A leucine ringed by acidic side chains lies on a helix of this target, a globin domain-containing protein from Caenorhabditis. It offers a greasy spot in a charged surface, and the starting design, a helical minibinder of 68 residues, lies across it.

Target sequence: MGIILAYFRRPKLDVERIRTVWMEHINGNDDYFQEVIRRICKRNEGIRCAMLTQNAQHAESVAEEDFVLSNIADRISQFFHQLIEDDVLMNTVELKKSCYDLGRQHAAYSKKQFKISFWEEFTLTMMDVLEQNYPQTTKEEQKAWLHFQRFINENMLDGYLDALSYNNK

Starting binder: SRPAELRALVVEALRRRGMDDDSARAAASRDESAVVALAIDFVFGVDDDELDDEDRELRERLRAALRS

The predicted pose of the binder on its target:
């Protein structure tokens, strides 16, 4: 019995509300994921260390660390931009594949650096930022955004587990 | 954070959404990541017009537990 499916009926992705959140409220700008990364790294040192280690071996100053974290936020923003502003969001097969492939990439990380629980911390922070910094967002739009992130996480998990199974062979 | 407090709040949230006590306790006994996901779903995934004053108080307690 899945975490969200057993208790809440899983709706189809609400493409129109997802686009409204991204295009009209967040306005496609980088501030949203910059704030998400800033908050999650402040709250969870393990996530901060994992991001810095995986993306720069020798961040030697605070300015270099901030640059690495800002670049990570930009890459995440570009991923969401591609999913939402391209025909990918309307094509379930391509959408699932993009999320699945991202999950496979996470299997290459050391288990000492990466934990699956990081994805739920990321989801929490995404919803906190949306609620607190984008108050024009309706409850229906918040639910659509949450369901979108759940869809992403579920398909990433499939890719992650498949990659781990292959690597153990 | 406070794993036992979060689990107890999640049990109460599931029961208020209509899950029987044994099922709610079983769901809240899963790994911490699964329990956090259920808490997030209650806080952000339930319509405001489905919540009474006790549900809203529970939502705020869940927010605090998630952020501790």
């Amino acid at each position: 019995m899945g975490i969200i499916l057993a208790y809440f009926r899983r709706p189809k992705l609400d493409v129109e509300r997802i686009r409204t959140v991204w295009m009209e409220h967040i306005n496609g700008n980088d501030d949203y994921f910059q704030e998400v990364i800033r908050r999650i790294c402040k709250r969870n040192e393990g996530i901060r260390c994992a991001m810095l280690t995986q993306n720069a071996q020798h961040a030697e100053s605070v300015a270099e660390e901030d640059f690495v974290l800002s670049n990570i936020a930009d890459r995440i923003s570009q991923f969401f931009h591609q999913l939402i502003e391209d025909d990918v969001l309307m094509n379930t097969v391509e959408l699932k594949k993009s999320c699945y492939d991202l999950g496979r990439q996470h299997a290459a990380y050391s288990k000492k650096q990466f934990k699956i629980s990081f994805w739920e911390e990321f989801t929490l922070t995404m919803m906190d930022v949306l609620e607190q910094n984008y108050p024009q967002t309706t409850k229906e739009e918040q639910k659509a955004w949450l369901h979108f992130q759940r869809f992403i996480n579920e398909n990433m998990l499939d890719g992650y587990l498949d990659a781990l199974s292959y690597n153990n062979k | 954070s406070r794993p036992a407090e979060l689990r107890a709040l999640v049990v109460e949230a599931l029961r208020r959404r209509g899950m029987d006590d044994d099922s709610a306790r079983a769901a809240a006994s899963r790994d911490e990541s699964a329990v956090v996901a259920l808490a997030i779903d209650f806080v952000f995934g339930v319509d405001d017009d489905e919540l009474d004053d006790e549900d809203r108080e529970l939502r705020e307690r869940l927010r605090a537990a998630l952020r501790s």

All structures and binding outcomes here come from computation, and none has been measured. Replaced residues always belong to the binder, and the residues they touch belong to the target. The starting design is the initial running best.

## Candidate 1: positions 17, 35, 42 and 67

This candidate has glutamine in place of Arg17, isoleucine in place of Val35, tyrosine in place of Phe42 and histidine in place of Arg67. Arg17 hydrogen-bonds to target Tyr7, Val35 has no lasting contact, Phe42 grazes Phe8, and Arg67 forms a salt bridge with Asp128.

It is predicted to bind more tightly and becomes the running best, with all four replacements. Gln17 and Tyr42 both rest against target Ile4, while His67 touches Leu124 and hydrogen-bonds to Asp128. Covering these hydrophobic residues may help, though no single replacement can take the credit.

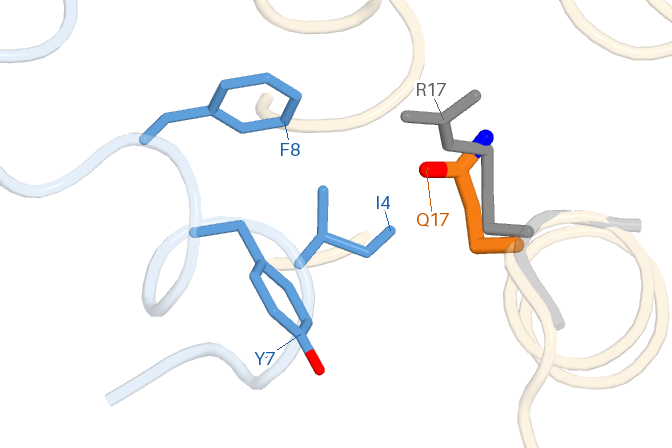
Glutamine (new side chains are orange) in place of Arg17 (old ones are gray), near Ile4, Tyr7 and Phe8 (target residues are blue). The close-ups each come from a single predicted structure, whose polar contacts are dashed; some don't hold up in repeat predictions, and the text doesn't count them.

## Candidate 2: positions 17, 30, 43 and 47

Next come isoleucine in place of Gln17, phenylalanine in place of Arg30, tyrosine in place of Val43 and glutamate in place of Asp47. Gln17 touches target Ile4, Arg30 has no steady partner, Val43's backbone hydrogen-bonds to Lys139, and Asp47 pairs with Lys143.

The predicted effect is strongly negative. No reliable binding arrangement emerges, so the contacts cannot explain the loss.

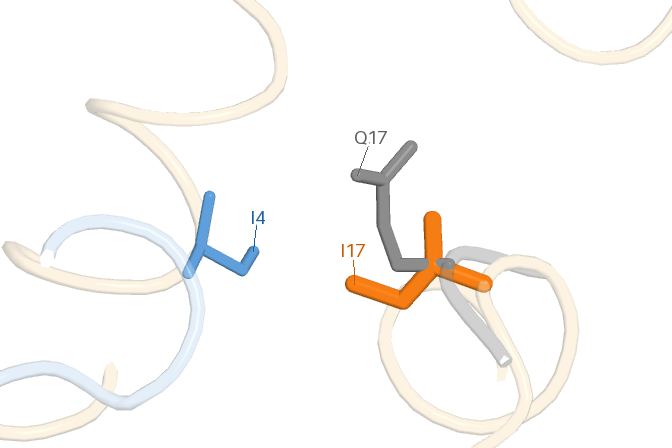
Isoleucine in place of Gln17, overlaid on the earlier pose beside target Ile4.

## Candidate 3: positions 40 and 44

Valine goes in place of both Ile40 and Phe44, on the binder's third helix. Ile40 sits against target Thr123, Leu124 and Leu146. Phe44 covers Met127, Asp128 and Glu131, and its backbone hydrogen-bonds to Lys139.

The candidate is expected to be a much weaker binder. It settles elsewhere, with Val40 brushing target Ile116, Leu157 and Leu161, and Val44 on Leu164. The two valines are probably too small to fill the original hydrophobic patch.

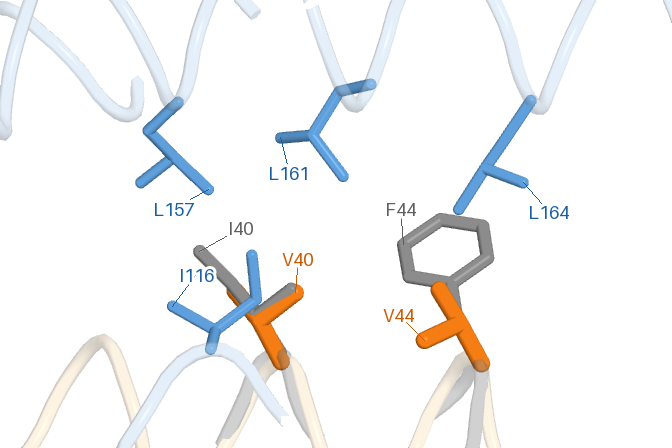
Valine in place of Ile40 and Phe44, with the old binder overlaid on the new pose near target Ile116, Leu157, Leu161 and Leu164.

## Candidate 4: position 36

The only replacement is leucine in place of Val36, which leans on target Glu120 from the third helix.

It comes out ahead in the prediction, and Leu36 joins the running best. Leucine keeps the same partner, binder Glu32 now meets target Ser117 and nears Glu121, and Phe44 loses its backbone bond to Lys139. The longer side chain may fit better along Glu120, since even glutamate has a nonpolar stalk.

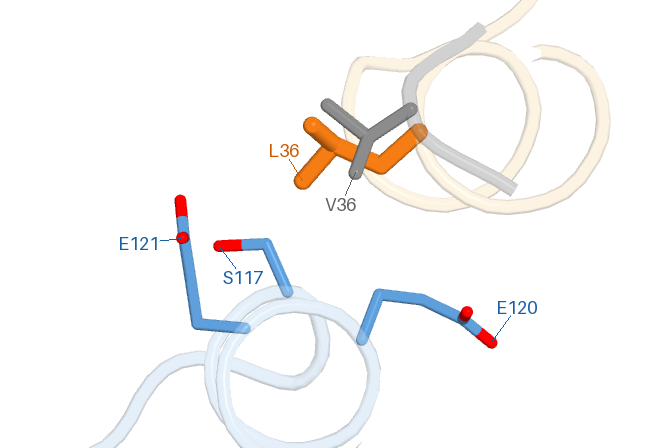
Leucine in place of Val36, near target Ser117, Glu120 and Glu121.

## Candidate 5: positions 37, 40, 44 and 47

Here we have glutamine in place of Ala37, valine in place of Ile40, leucine in place of Phe44 and glutamate in place of Asp47. Ala37 touches target Glu120 and hydrogen-bonds through its backbone to Arg150. Ile40 and Phe44 flank Leu124, and Asp47 pairs with Lys143.

Predicted binding is far worse, and the binder's position becomes uncertain. Shrinking residues 40 and 44 is again a plausible cause, but the other replacements may contribute.

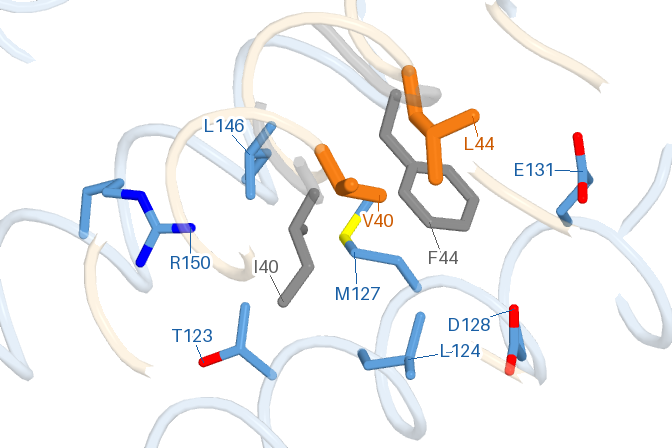
Valine in place of Ile40 and leucine in place of Phe44, overlaid on the earlier pose near target Leu124, Met127 and Leu146.

## Candidate 6: positions 32, 36, 37 and 41

The third helix receives valine in place of Glu32, isoleucine in place of Leu36, leucine in place of Ala37 and glutamate in place of Asp41. Glu32 touches target Ser117, and Leu36 and Ala37 touch Glu120. Asp41 lies against Phe8 and forms a salt bridge with Arg150.

This version is predicted to bind much more weakly, with no dependable pose. Longer side chains at 37 and 41 might crowd the approach to Arg150.

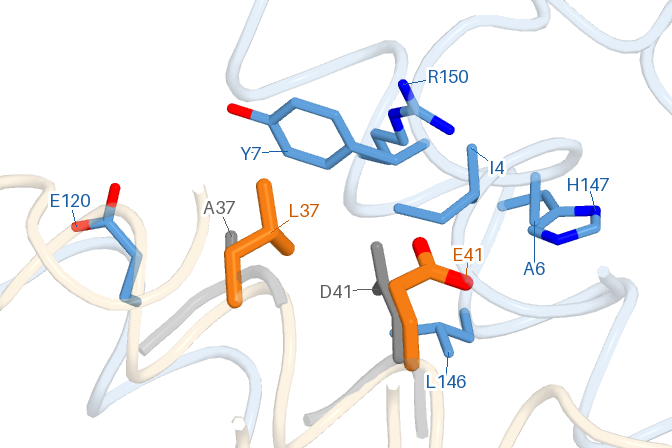
Leucine in place of Ala37 and glutamate in place of Asp41, near target Tyr7, Glu120 and Arg150.

## Candidate 7: positions 17, 19, 29 and 44

The replacements are alanine in place of Gln17, proline in place of Met19, leucine in place of Ser29 and tyrosine in place of Phe44. Gln17 hydrogen-bonds to the backbone of target Ile3 and Ile4, Met19 skims Leu5, and Ser29 has no steady partner. Phe44 spans Leu124, Met127, Asp128 and Glu131.

Predicted binding is about the same, so the running best stays. Tyr44 still covers target Met127 and adds hydrogen bonds to Asp128 and Glu131, suggesting that either aromatic ring can serve. Ala17 only grazes the target, Pro19 and Leu29 stay clear, and binder Glu32 gains a salt bridge with Lys115. Gains and losses may cancel.

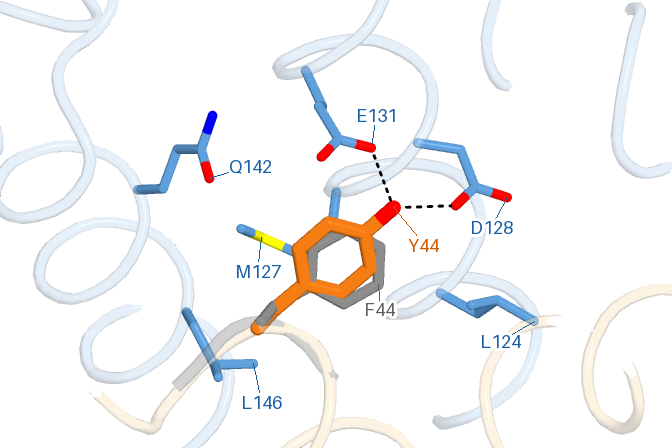
Tyrosine in place of Phe44, near target Leu124, Met127, Asp128 and Glu131.

## Candidate 8: positions 17, 37, 40 and 66

This one carries glutamate in place of Gln17, methionine in place of both Ala37 and Ile40, and isoleucine in place of Leu66. Gln17 binds the target's N-terminal backbone, Ala37 meets Glu120 and Arg150, and Ile40 and Leu66 share Leu124.

It falls far behind in the prediction. Glu17 and Ile66 keep similar contacts, while both methionines reach target Thr123. Met37 lacks alanine's backbone bond to Arg150, so added bulk may unseat the helix, but the contacts do not clearly explain so large a loss.

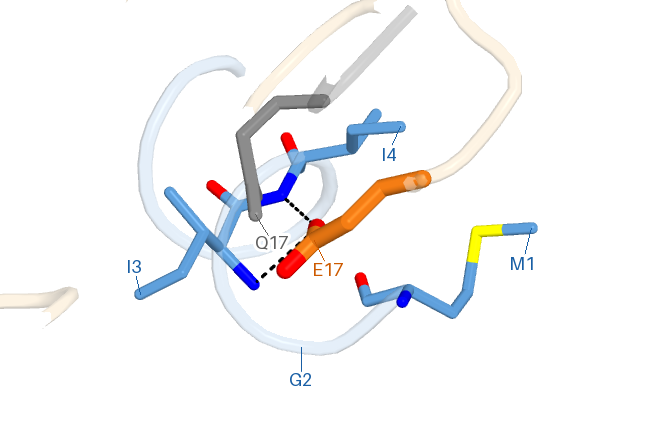
Glutamate in place of Gln17, beside target Met1, Gly2, Ile3 and Ile4.

## Candidate 9: position 29

Threonine goes in place of Ser29, a second-helix residue with no lasting target contact.

The predicted effect is neutral, and the replacement is not kept. Thr29 also stays off the target, which probably explains the tolerance, although binder Gln17 loses its bond to the backbone of Ile4.

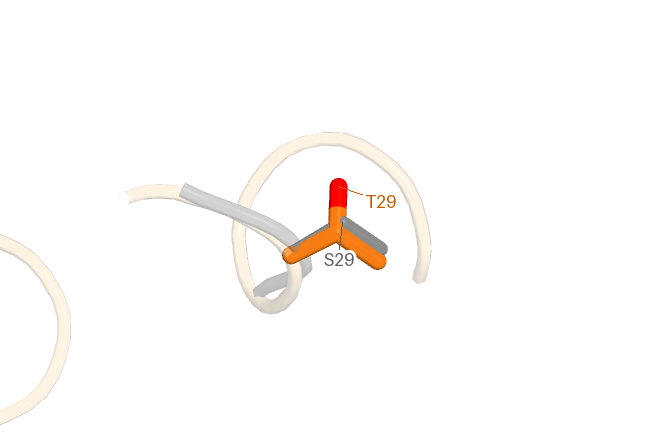
Threonine in place of Ser29, with no target residue close enough to draw.

## Candidate 10: position 11

In the first helix, isoleucine stands in place of Val11, which has no steady target partner.

Binding is expected to be essentially unchanged, and the running best stays. Ile11 finds no partner either, so its extra carbon appears to add nothing to the interface.

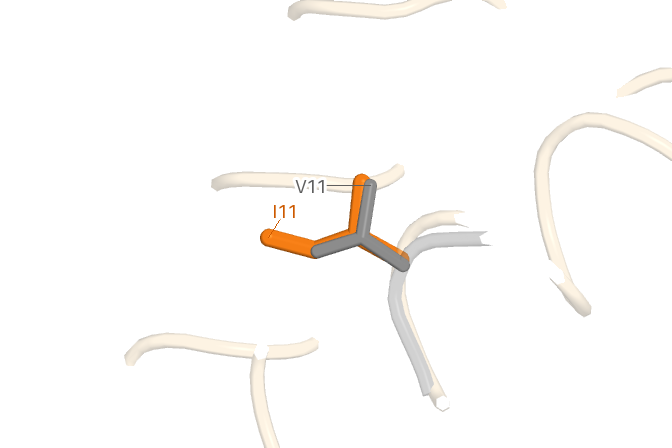
Isoleucine in place of Val11, with no target residue nearby.

## Candidate 11: positions 13 and 64

Methionine goes in place of Ala13 in the first helix, and glutamate in place of Ala64 in the fourth. Neither alanine holds a target contact.

The candidate is predicted to bind better, and both replacements enter the running best. Neither new residue settles on the target. Elsewhere, the backbones of binder Phe44 and Val46 gain hydrogen bonds to target Lys139, while Gln17 leaves Ile4. The benefit is presumably indirect, perhaps through how the helices sit.

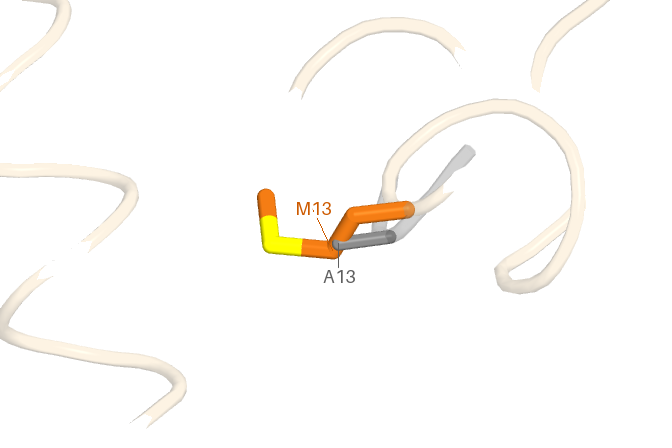
Methionine in place of Ala13, with no target residue within drawing range.

## Candidate 12: positions 17, 32, 36 and 67

Now alanine is in place of Gln17, aspartate in place of Glu32, and arginine in place of both Leu36 and His67. Gln17 touches target Gly2, Glu32 touches Ser117, Leu36 rests on Glu120, and His67 hydrogen-bonds to Asp128.

A much weaker binder is expected. Ala17 touches target Ile4, Asp32 loses contact, and Arg36 and Arg67 form salt bridges with Glu121 and Asp128. Exposed salt bridges compete with water and may not repay the lost packing, though no replacement is isolated here.

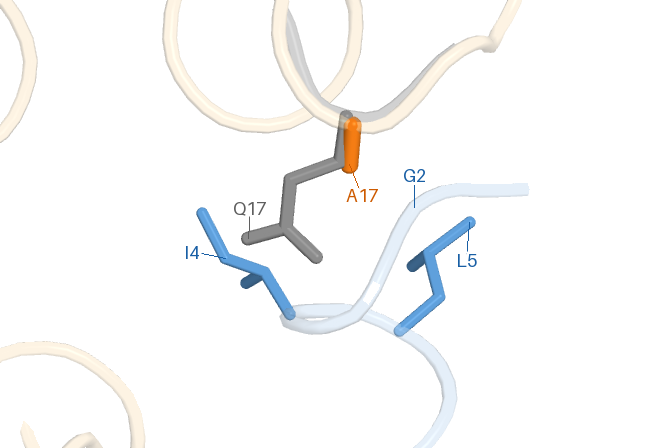
Alanine in place of Gln17, near target Gly2, Ile4 and Leu5.

## Candidate 13: position 40

The single replacement is glutamate in place of Ile40, which nestles against target Glu120 and Leu124.

The predicted effect is severely negative, leaving no trustworthy pose. Glutamate would probably bury a charge against leucine while repelling Glu120. Valine and methionine here also belong to poorly predicted candidates, so shape may matter too, but only glutamate is tested alone.

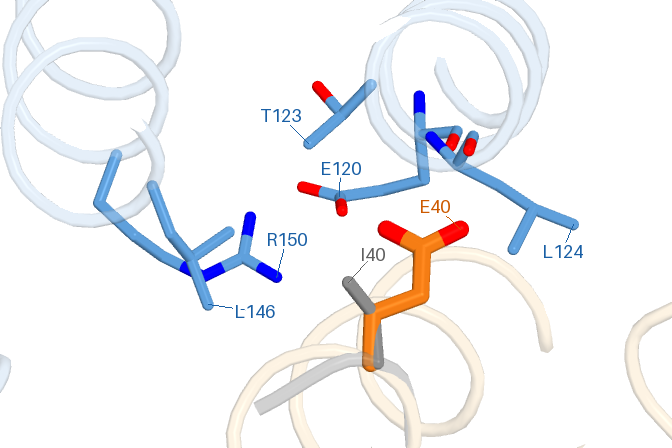
Glutamate in place of Ile40, overlaid on the earlier pose near target Glu120, Leu124 and Leu146.

## Candidate 14: positions 17, 37, 42 and 46

This candidate brings threonine in place of Gln17, arginine in place of Ala37, lysine in place of Tyr42 and aspartate in place of Val46. Gln17 touches target Gly2, Ala37 meets Glu120 and Arg150, and Tyr42 and Val46 cover Ile4.

It is predicted to bind far worse and cannot be placed with confidence. Charges around target Ile4, or a bulky positive residue beside Arg150, could each be responsible.

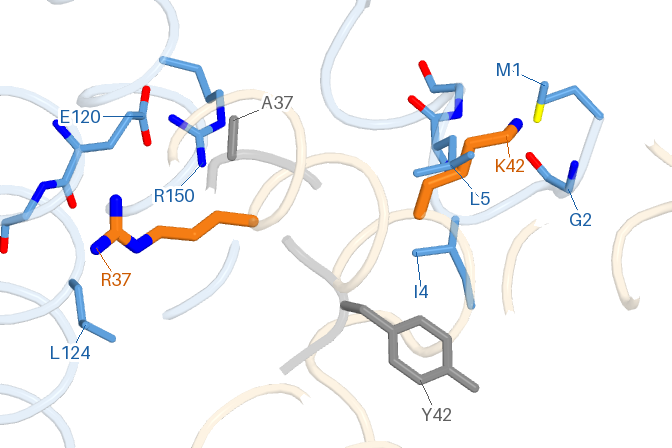
Arginine in place of Ala37 and lysine in place of Tyr42, overlaid on the earlier pose near target Ile4, Glu120 and Arg150.

## Candidate 15: positions 2 and 63

Tyrosine goes in place of Arg2, and lysine in place of Arg63. These arginines form salt bridges with target Glu121 and Glu131, respectively.

The pair comes out behind in the prediction. Tyr2 touches Glu121 without pairing charges, while Lys63 keeps its bridge. The lost charge pair is a likely cause, though lysine may also be a poorer partner than arginine.

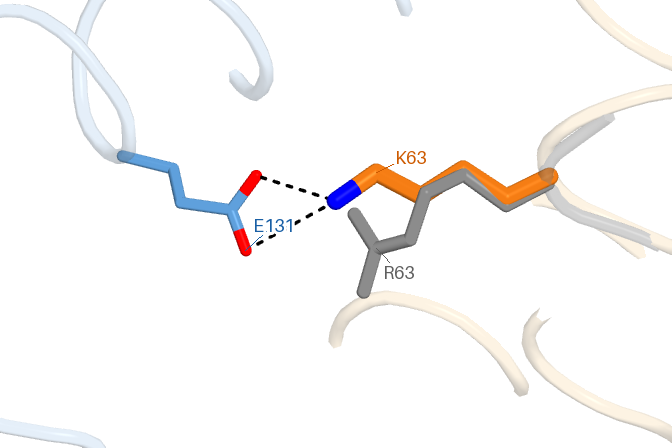
Lysine in place of Arg63, beside target Glu131.

## Candidate 16: positions 32 and 41

Isoleucine goes in place of Glu32, and glutamate in place of Asp41. Glu32 touches target Ser117 near the like-charged Glu121, and Asp41 meets Phe8 and pairs with Arg150.

The candidate is predicted to bind much more weakly. The binder shifts: Ile32 lands on target Tyr7 and Phe8, Glu41 bonds to the backbone of Ile116 and Ser117, and Phe44 leaves Leu124. Glutamate may be too long for the Arg150 pairing, or isoleucine may favor another surface. Candidate 6 also changes both positions, so the two ideas remain entangled.

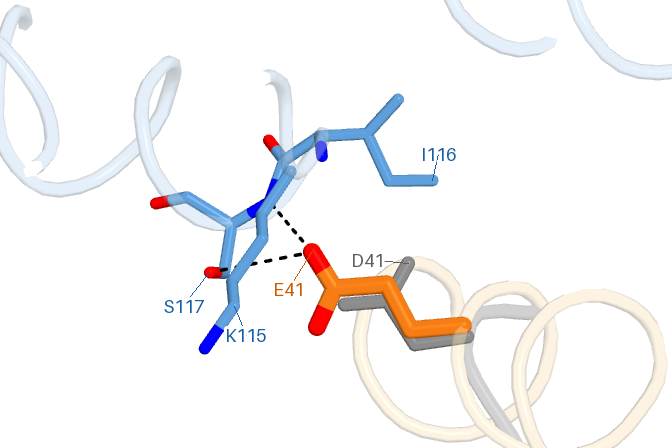
Glutamate in place of Asp41, with the old binder overlaid on the new pose near target Lys115, Ile116 and Ser117.

## What the target wants

Candidate 11 is the overall best and is predicted to bind far better than the start. It carries Met13, Gln17, Ile35, Leu36, Tyr42, Glu64 and His67.

Final binder: SRPAELRALVVEMLRRQGMDDDSARAAASRDESAILALAIDYVFGVDDDELDDEDRELRERLREALHS

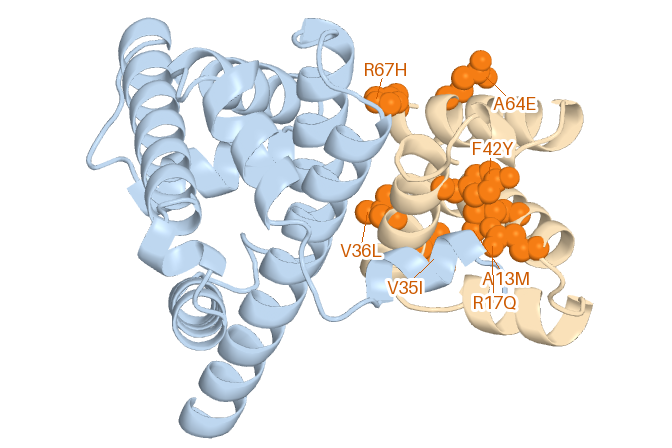
The final complex, with the target pale blue, the binder pale orange and side chains that differ from the start as orange spheres.

The predictions favor a hydrophobic center, with binder Ile40 and Leu66 on target Leu124 and an aromatic ring at 44 over Met127. Along target Glu120, they favor leucine at 36 and, less certainly, a small alanine at 37. Binder Tyr42 and Val46 cover target Ile4, and the backbone at 44 and 46 meets Lys139.

Around that center, the favored design matches polar groups: binder Asp41 with target Arg150, Asp47 with Lys143, Arg2 with Glu121, Arg63 with Glu131, and His67 with Asp128.

The clearest things to avoid, according to the predictions, are a negative charge at 40 and shrinking 40 and 44 together. Bulk at 37, glutamate at 41 or 47, and charges beside target Ile4 are also suspect, though each is seen only alongside other replacements.